Fitting a minibinder to a DUF5069 protein

A site that mixes exposed hydrophobic side chains with charged ones poses a chemical problem: a binder must cover the oily surface without stranding charges away from water. The target here, a bacterial DUF5069 domain-containing protein, presents such a site to a 65-residue minibinder. None of these binders has been made or assayed, so structures and binding effects alike are predictions.

Target sequence: MWEPCSGLESFGELVWLPRLLQKARRSEESRSAGRDLMNGYLFGDNDFIDRCLLRFLRIDDTAVRGFAREHSDDSAAMRAILQHSGRSEGERAEFSRRLRRQFLNFCMLEADEGRLQPAPLAALVRLLYNGLIVPPATLLYQWAERKRETPRSPRAHA

Starting binder: DDDDEEELEDELEFLAEKIQEAIDYLQSPEAREQDDEINEIIFKNLKRYLGFFLFIAIEYILKKA

Modelled complex:
């Protein structure tokens, strides 16, 4: 069963880039085969982290697929992407640091993909995430949605 | 700076849209007829988007302070 590499892998100080490239290659294989080979993984603007990375690199998903086609070697493709982006090593390191601040989200992803060992640790991460992250996130989202829906009460029409 | 705030607002808007899409689907008649495995994947993605939303919102609030 195909899966992309870990989202924690980096190249040239830019985390997630190897995973983005592997998903781009698989997306191309899916198109060539005429069927979905992505195994439920999203590529491009529909994946939040992919989207953040594409905007940072100032390219779109079509461009990433183009780099993947032009370079069979992953390191060469990633170097070309980085060179095209014009992002300095310092900018890439800062993006990576910002992304890594969401470490529990990444731990959850690693647990879901079977890379977080030992098994009791993965279970603990799932428990903490579902118990400590999801409930306050849900309340905050619901509060934010109420503000967007109700600020125009009857008074707003006056 | 101002570009950072706009980026955070855009990220929050994207996440809010994805969260609402997942909620609307999971509450729909279509979800009741769907394979449980597919619905579990969608629910897992919803929880992931909520997690991102929380951390980006905190970052945004701290930036405004």
């Amino acid at each position: 069963m195909w899966e992309p590499c870990s989202g924690l892998e980096s190249f040239g100080e830019l985390v997630w880039l190897p995973r983005l490239l592997q998903k781009a290659r698989r997306s191309e294989e899916s198109r060539s085969a005429g069927r979905d080979l992505m195994n439920g993984y999203l590529f491009g603007d529909n994946d939040f982290i992919d989207r953040c990375l594409l905007r940072f690199l100032r390219i779109d998903d079509t461009a990433v697929r183009g780099f993947a086609r032009e370079h069979s070697d992953d390191s060469a493709a990633m170097r070309a992407i980085l060179q095209h982006s014009g992002r300095s090593e310092g900018e890439r390191a800062e993006f990576s640091r910002r992304l890594r601040r969401q470490f529990l989200n990444f731990c959850m992803l690693e647990a879901d993909e079977g890379r977080l060992q030992p098994a009791p640790l993965a279970a603990l991460v799932r428990l903490l995430y579902n118990g400590l992250i999801v409930p306050p996130a849900t309340l905050l989202y619901q509060w934010a949605e109420r503000k967007r829906e109700t600020p125009r009460s009857p008074r707003a029409h006056a | 700076d101002d570009d950072d705030e706009e980026e955070l607002e855009d990220e929050l808007e994207f996440l809010a849209e994805k969260i609402q899409e997942a909620i609307d689907y999971l509450q729909s008649p279509e979800a009741r007829e769907q394979d449980d495995e597919i619905n579990e994947i969608i629910f897992k993605n919803l929880k992931r988007y909520l997690g991102f939303f929380l951390f980006i919102a905190i970052e945004y609030i701290l930036k405004k302070a």

The binder meets the target through its first and third helices. Each candidate is an edited copy of the template, the best design so far, and is compared with it. Edits always name binder residues.

Problem: What happens when K44G and L50A shrink side chains on the third helix?

Solution: Predicted affinity decreases sharply. Binder K44 rests against target D112 and binder L50 against target A137 and Y141, whereas glycine makes no lasting contact and alanine only grazes A137. Lost packing and glycine's poor helix propensity could both contribute, and the starting design remains the template.

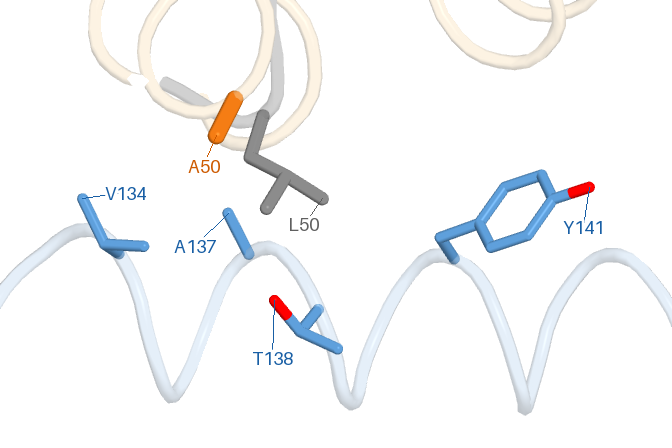
L50A is shown near target V134, A137, T138 and Y141, with the old side chain gray, the new one orange and target residues blue. Here and below, any dashes link polar atoms that lie close in one sampled model; the text counts only contacts that most of the models share.

Problem: How do the conservative edits E11D and F14Y fare on the first helix?

Solution: This candidate is predicted to bind more tightly. The shorter acid at position 11 trades a salt bridge with target R98 for bridges with R51 and R55, which binder D10 gives up. Binder Y14 keeps most of the old ring's packing and adds a hydrogen bond to the backbone of target D45. Either edit may be responsible, and both enter the template.

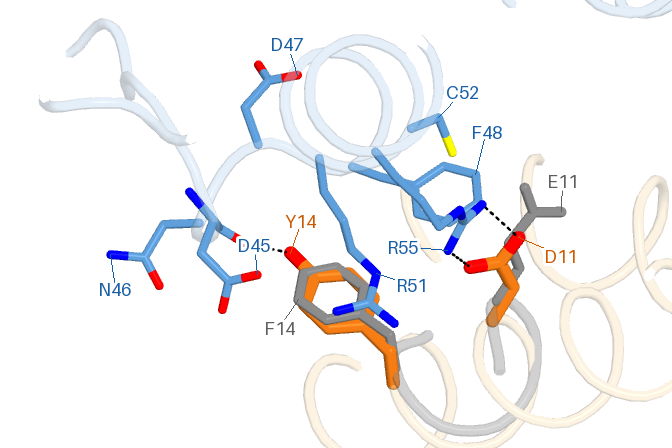
E11D and F14Y are shown with target D45, N46, F48, R51 and R55.

Problem: Does E59A, late in the third helix, make a difference?

Solution: It falls far behind in the prediction. Binder E59 only brushes target R98 and R101, yet the alanine variant cannot be placed reliably on the target. Such light contact hardly explains the loss, though longer-range attraction to the arginines might. The template keeps E59.

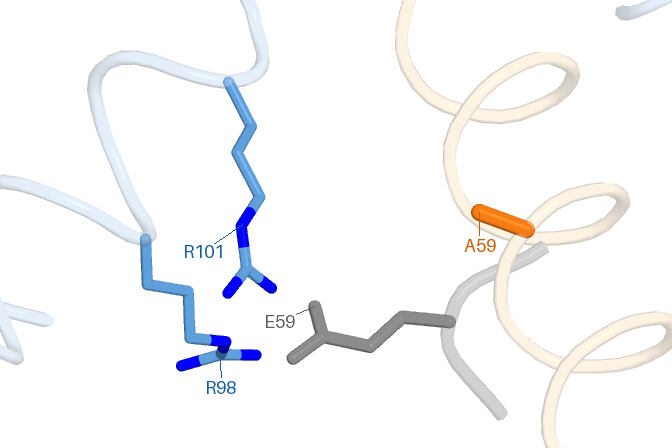
E59A is overlaid on the template's pose beside target R98 and R101.

Problem: What follows from pairing E7D on the first helix with F55W on the third?

Solution: Predicted affinity is about unchanged. Either acid at position 7 forms a salt bridge with target R55, and tryptophan keeps the phenylalanine's contact with target Q102 while also reaching R101. The extra surface brings no evident gain, so neither edit is kept.

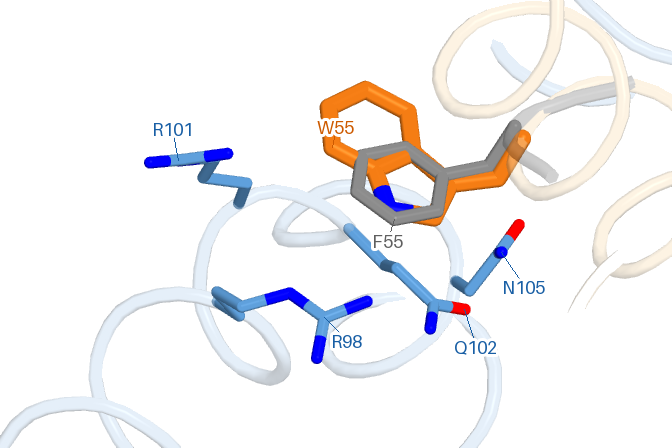
F55W appears with target R98, R101, Q102 and N105.

Problem: How does L50E, which puts a charge in the third helix, compare?

Solution: It is predicted to destabilize the complex severely. Binder L50 lies against target A137, while the glutamate variant has no dependable binding geometry. A methyl side chain offers a carboxylate nothing in return for shedding water, which probably explains the result. Leucine stays.

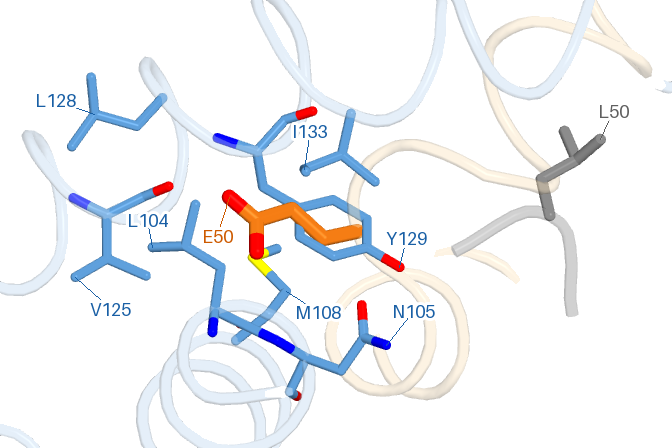
L50E is superimposed on the template's pose, with target L104, N105, M108, Y129 and I133 among the residues drawn.

Problem: What if D10W and D11I replace neighboring first-helix acids with hydrophobic residues?

Solution: The candidate underperforms badly in silico. Tryptophan covers target R51, C52 and R55, where the old aspartate scarcely reaches R51, and isoleucine meets target F48 and C52. However, the salt bridges from binder positions 7 and 11 disappear. Added packing seems a poor substitute for charge pairing here, and the template stands.

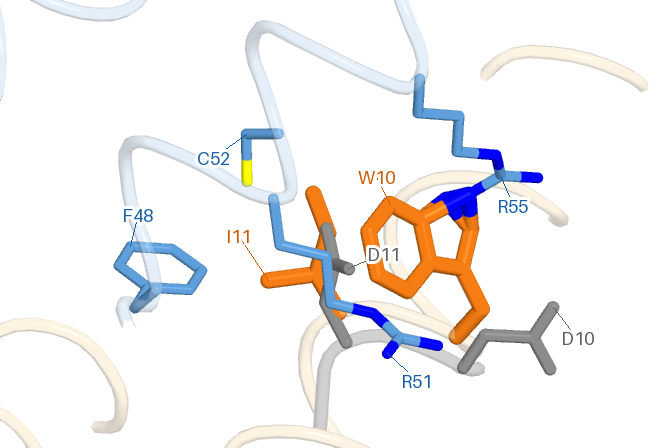
D10W and D11I are shown with target F48, R51, C52 and R55.

Problem: Where do I19A and Q20L on the first helix, with E59M on the third, leave the design?

Solution: It is predicted to bind much more weakly. In the template, target Y141 has packing from binder I19 and a hydrogen bond from binder Q20; the candidate's placement is too uncertain to assign contacts. Given E59A, losing the charge at position 59 might suffice. All three edits are dropped.

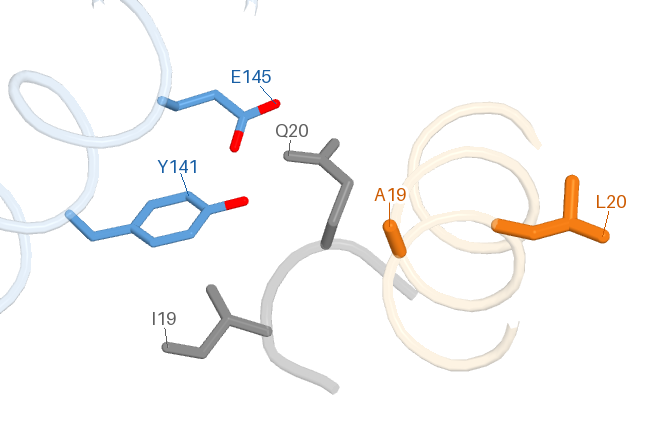
I19A and Q20L are laid onto the template's pose near target Y141 and E145.

Problem: What does F55E, an acid in place of a third-helix ring, do?

Solution: The prediction comes out about level. Glutamate lies against target Q102, as phenylalanine does, and adds a hydrogen bond to target N105. This polar neighborhood apparently does not require an aromatic ring, but with no gain the template keeps F55.

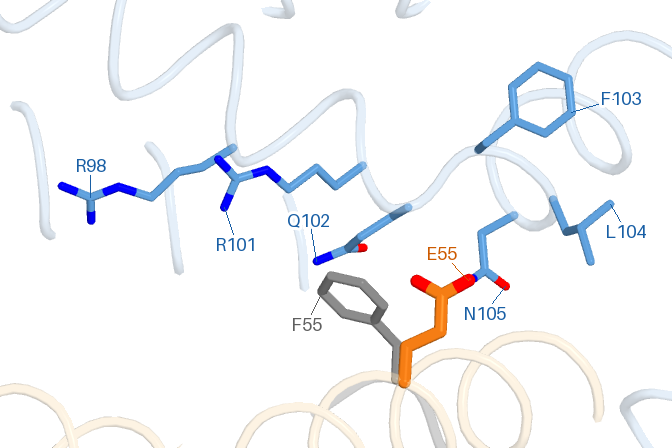
F55E is drawn with target R98 and R101 through N105.

Problem: Y49F removes a hydroxyl from the third helix, so which way does the prediction move?

Solution: Predicted affinity increases. Binder Y49 hydrogen-bonds to the backbone of target N46, whereas phenylalanine only skims target L42, N46 and F48. Those contacts do not explain the gain. The hydroxyl may cost more to desolvate than its bond repays, or a salt bridge that appears between binder R48 and target D112 may help. Y49F joins the template.

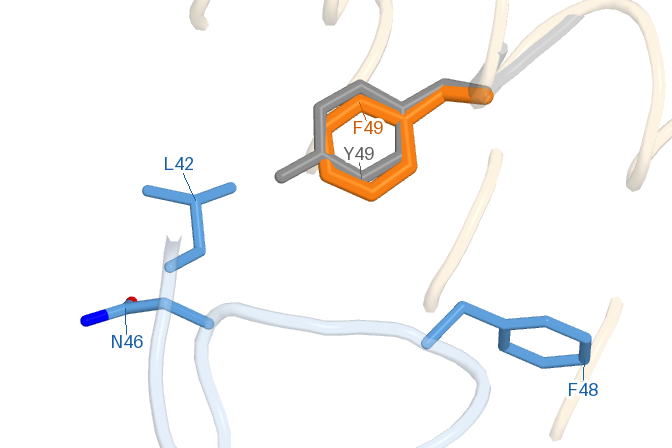
Y49F is shown beside target L42, N46 and F48.

Problem: What about adding hydroxyls farther along that helix, with F52Y and F53Y?

Solution: Candidate and template perform about equally in silico. Binder position 52 retains target F48, I49 and N105 but loses Q102, while position 53 stays against target L140 and Y141. The rings do much the same work, and neither edit is adopted.

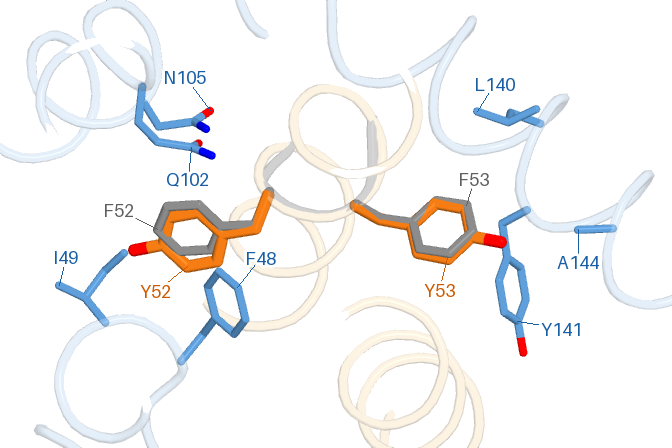
F52Y and F53Y appear with target F48, I49, Q102, N105, L140 and Y141.

Problem: How does the design respond to E13D on the first helix and K47Y on the third?

Solution: Predicted affinity drops steeply. Binder E13 has no lasting target contact, but binder K47 hydrogen-bonds to target N130, makes a backbone hydrogen bond with Y129 and leans on V134. The candidate finds no reliable pose. Replacing the flexible lysine with a bulky ring is the likelier cause, though it is not isolated. The template is unchanged.

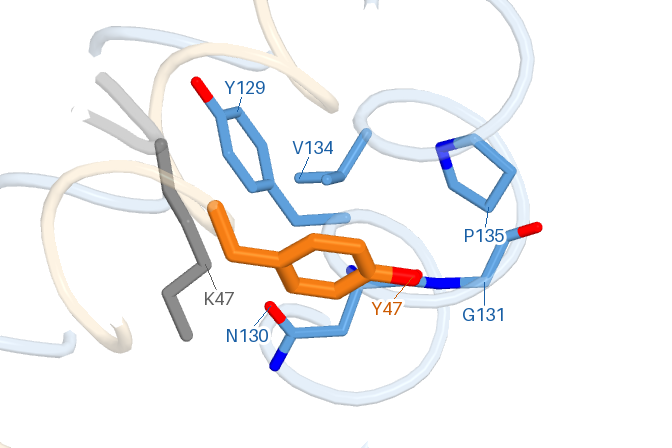
K47Y is overlaid on the template's pose near target Y129, N130 and V134.

Problem: What does F52Y do on its own?

Solution: It is predicted to bind more weakly. The ring again keeps target F48, I49 and N105 and loses Q102, suggesting that the hydroxyl fits awkwardly in this partly hydrophobic spot. The contacts do not reveal why the earlier pairing with F53Y comes out level. Binder F52 stays.

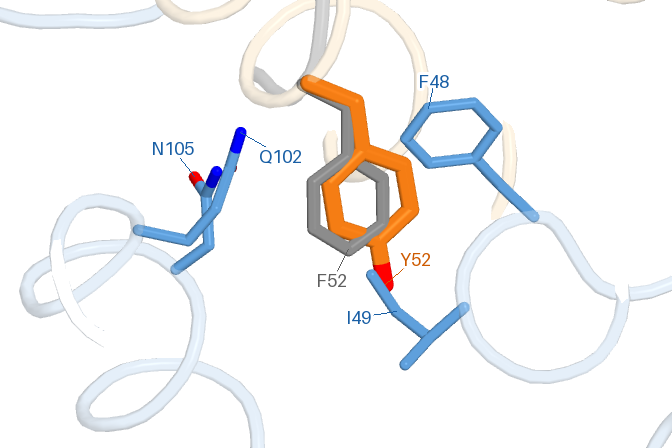
F52Y is shown among target F48, I49, Q102 and N105.

Problem: What is the effect of D10N and E13R on the first helix, together with E59D on the third?

Solution: The candidate comes out behind in the prediction. Binder position 10 still only grazes target R51, and position 13 remains off the interface. In the current template, E59 forms salt bridges with target R98 and R101, which the shorter aspartate loses. Reach may therefore matter, although the other edits also make the binder less negative opposite an arginine-rich site. None is kept.

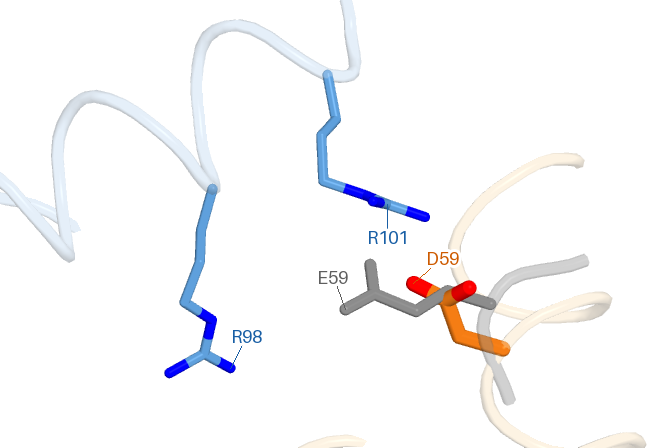
E59D is drawn with target R98 and R101.

Problem: How does Q20K on the first helix fare alongside N45H and F55I on the third?

Solution: The combination outperforms the template in silico. Where asparagine scarcely reaches the target loop, binder H45 hydrogen-bonds to the backbone of target G40 and rests on L42. Binder K20 gives up the hydrogen bond to target Y141, and binder I55 keeps target Q102 but loses L104 and I133. The histidine is a plausible but unproven source of the gain. All three edits carry forward.

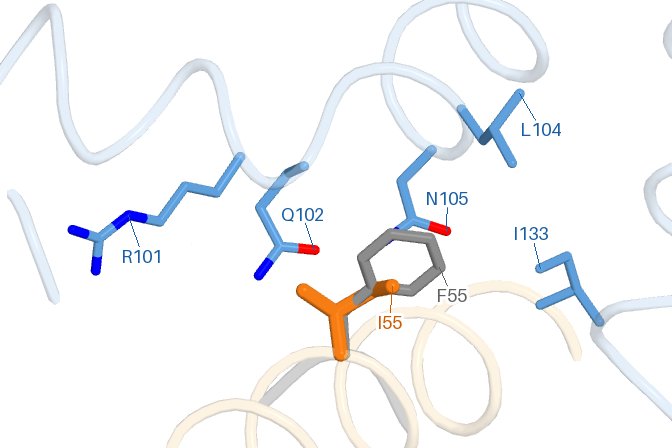
F55I appears with target R101, Q102, L104, N105 and I133.

Problem: What comes of L15F on the first helix and I55K on the third?

Solution: The pair is predicted to destabilize the complex greatly. Binder position 15 still meets target F48 and position 55 still meets target Q102. Elsewhere, binder Y14 loses a hydrogen bond to the backbone of target N46, and binder E59 its salt bridge with target R101. The larger ring may nudge the first helix, or nearby target arginines may repel the lysine. Both edits are discarded.

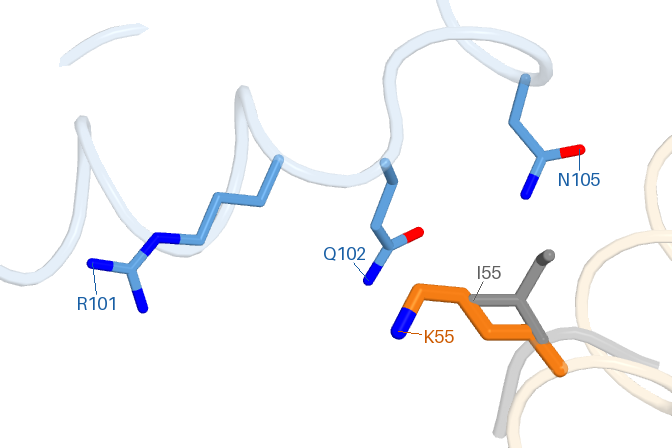
I55K is shown near target R101, Q102 and N105.

Problem: How do D10E and D11Y on the first helix combine with E59W on the third?

Solution: Predicted binding is far weaker. The aromatic residues remove the charges that pair binder D11 with target R51 and R55, and binder E59 with target R101; binder D10 has little contact to lose. No trustworthy pose emerges, consistent with a need for the paired acids. The template holds.

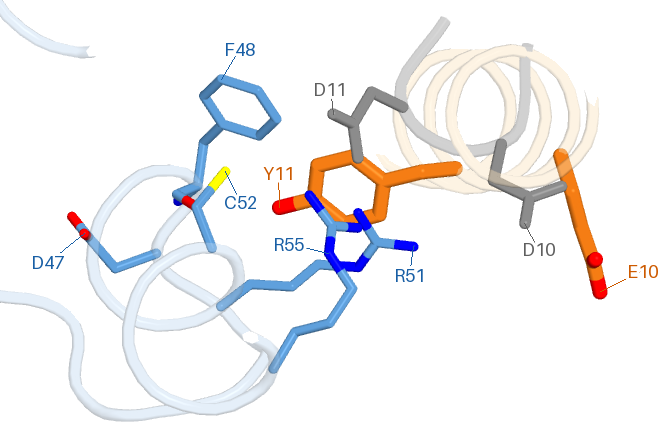
D10E and D11Y are laid onto the template's pose beside target F48, R51, C52 and R55.

Problem: What results from F52Y, I55F and A57S, all on the third helix?

Solution: Predicted affinity stays about the same. Binder Y52 again loses target Q102, binder F55 adds target R101, and serine sits more closely against target L140 than alanine does. Gains and losses may cancel, and the edits are not retained.

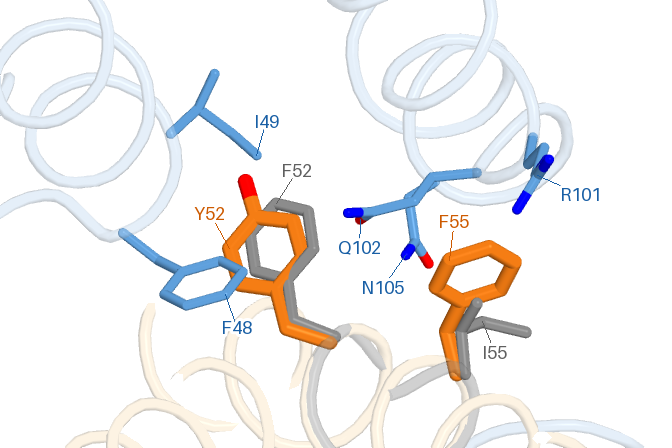
F52Y and I55F are drawn with target F48, I49, R101, Q102 and N105.

The best design overall carries E11D, F14Y, Q20K, N45H, Y49F and F55I. It comes out far ahead of the start in the prediction, with a confidently modelled interface.

Final binder: DDDDEEELEDDLEYLAEKIKEAIDYLQSPEAREQDDEINEIIFKHLKRFLGFFLIIAIEYILKKA

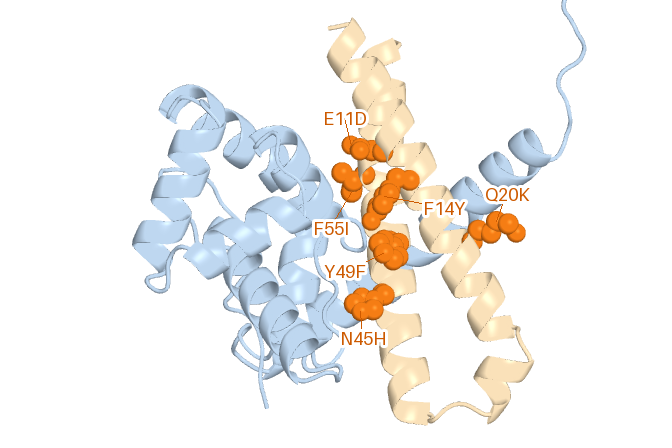
The final complex shows the target in pale blue and the binder in pale orange, with side chains that differ from the start as orange spheres.

The predictions favor a hydrophobic center flanked by well-placed acids. Binder L15, F52 and I56 gather on target F48, while binder I19, L50, F53 and L54 cover the target patch formed by I133, A137, L140 and Y141. Around them, the favored choices are an acid at binder position 7 for target R55, aspartate at 11 for target R51 and R55, and glutamate at 59 for target R101. They also favor phenylalanine at 49 and 52, and, on evidence from combined edits only, tyrosine at 14, histidine at 45 and lysine at 47, each making hydrogen bonds.

Binder position 55 accepts aromatic, branched or acidic side chains, though lysine there is suspect. The predictions argue against charging position 50, replacing the acids at 11 or 59 with uncharged residues, and shrinking 44 and 50 together. Added bulk or an extra hydrogen bond does not by itself guarantee higher predicted affinity.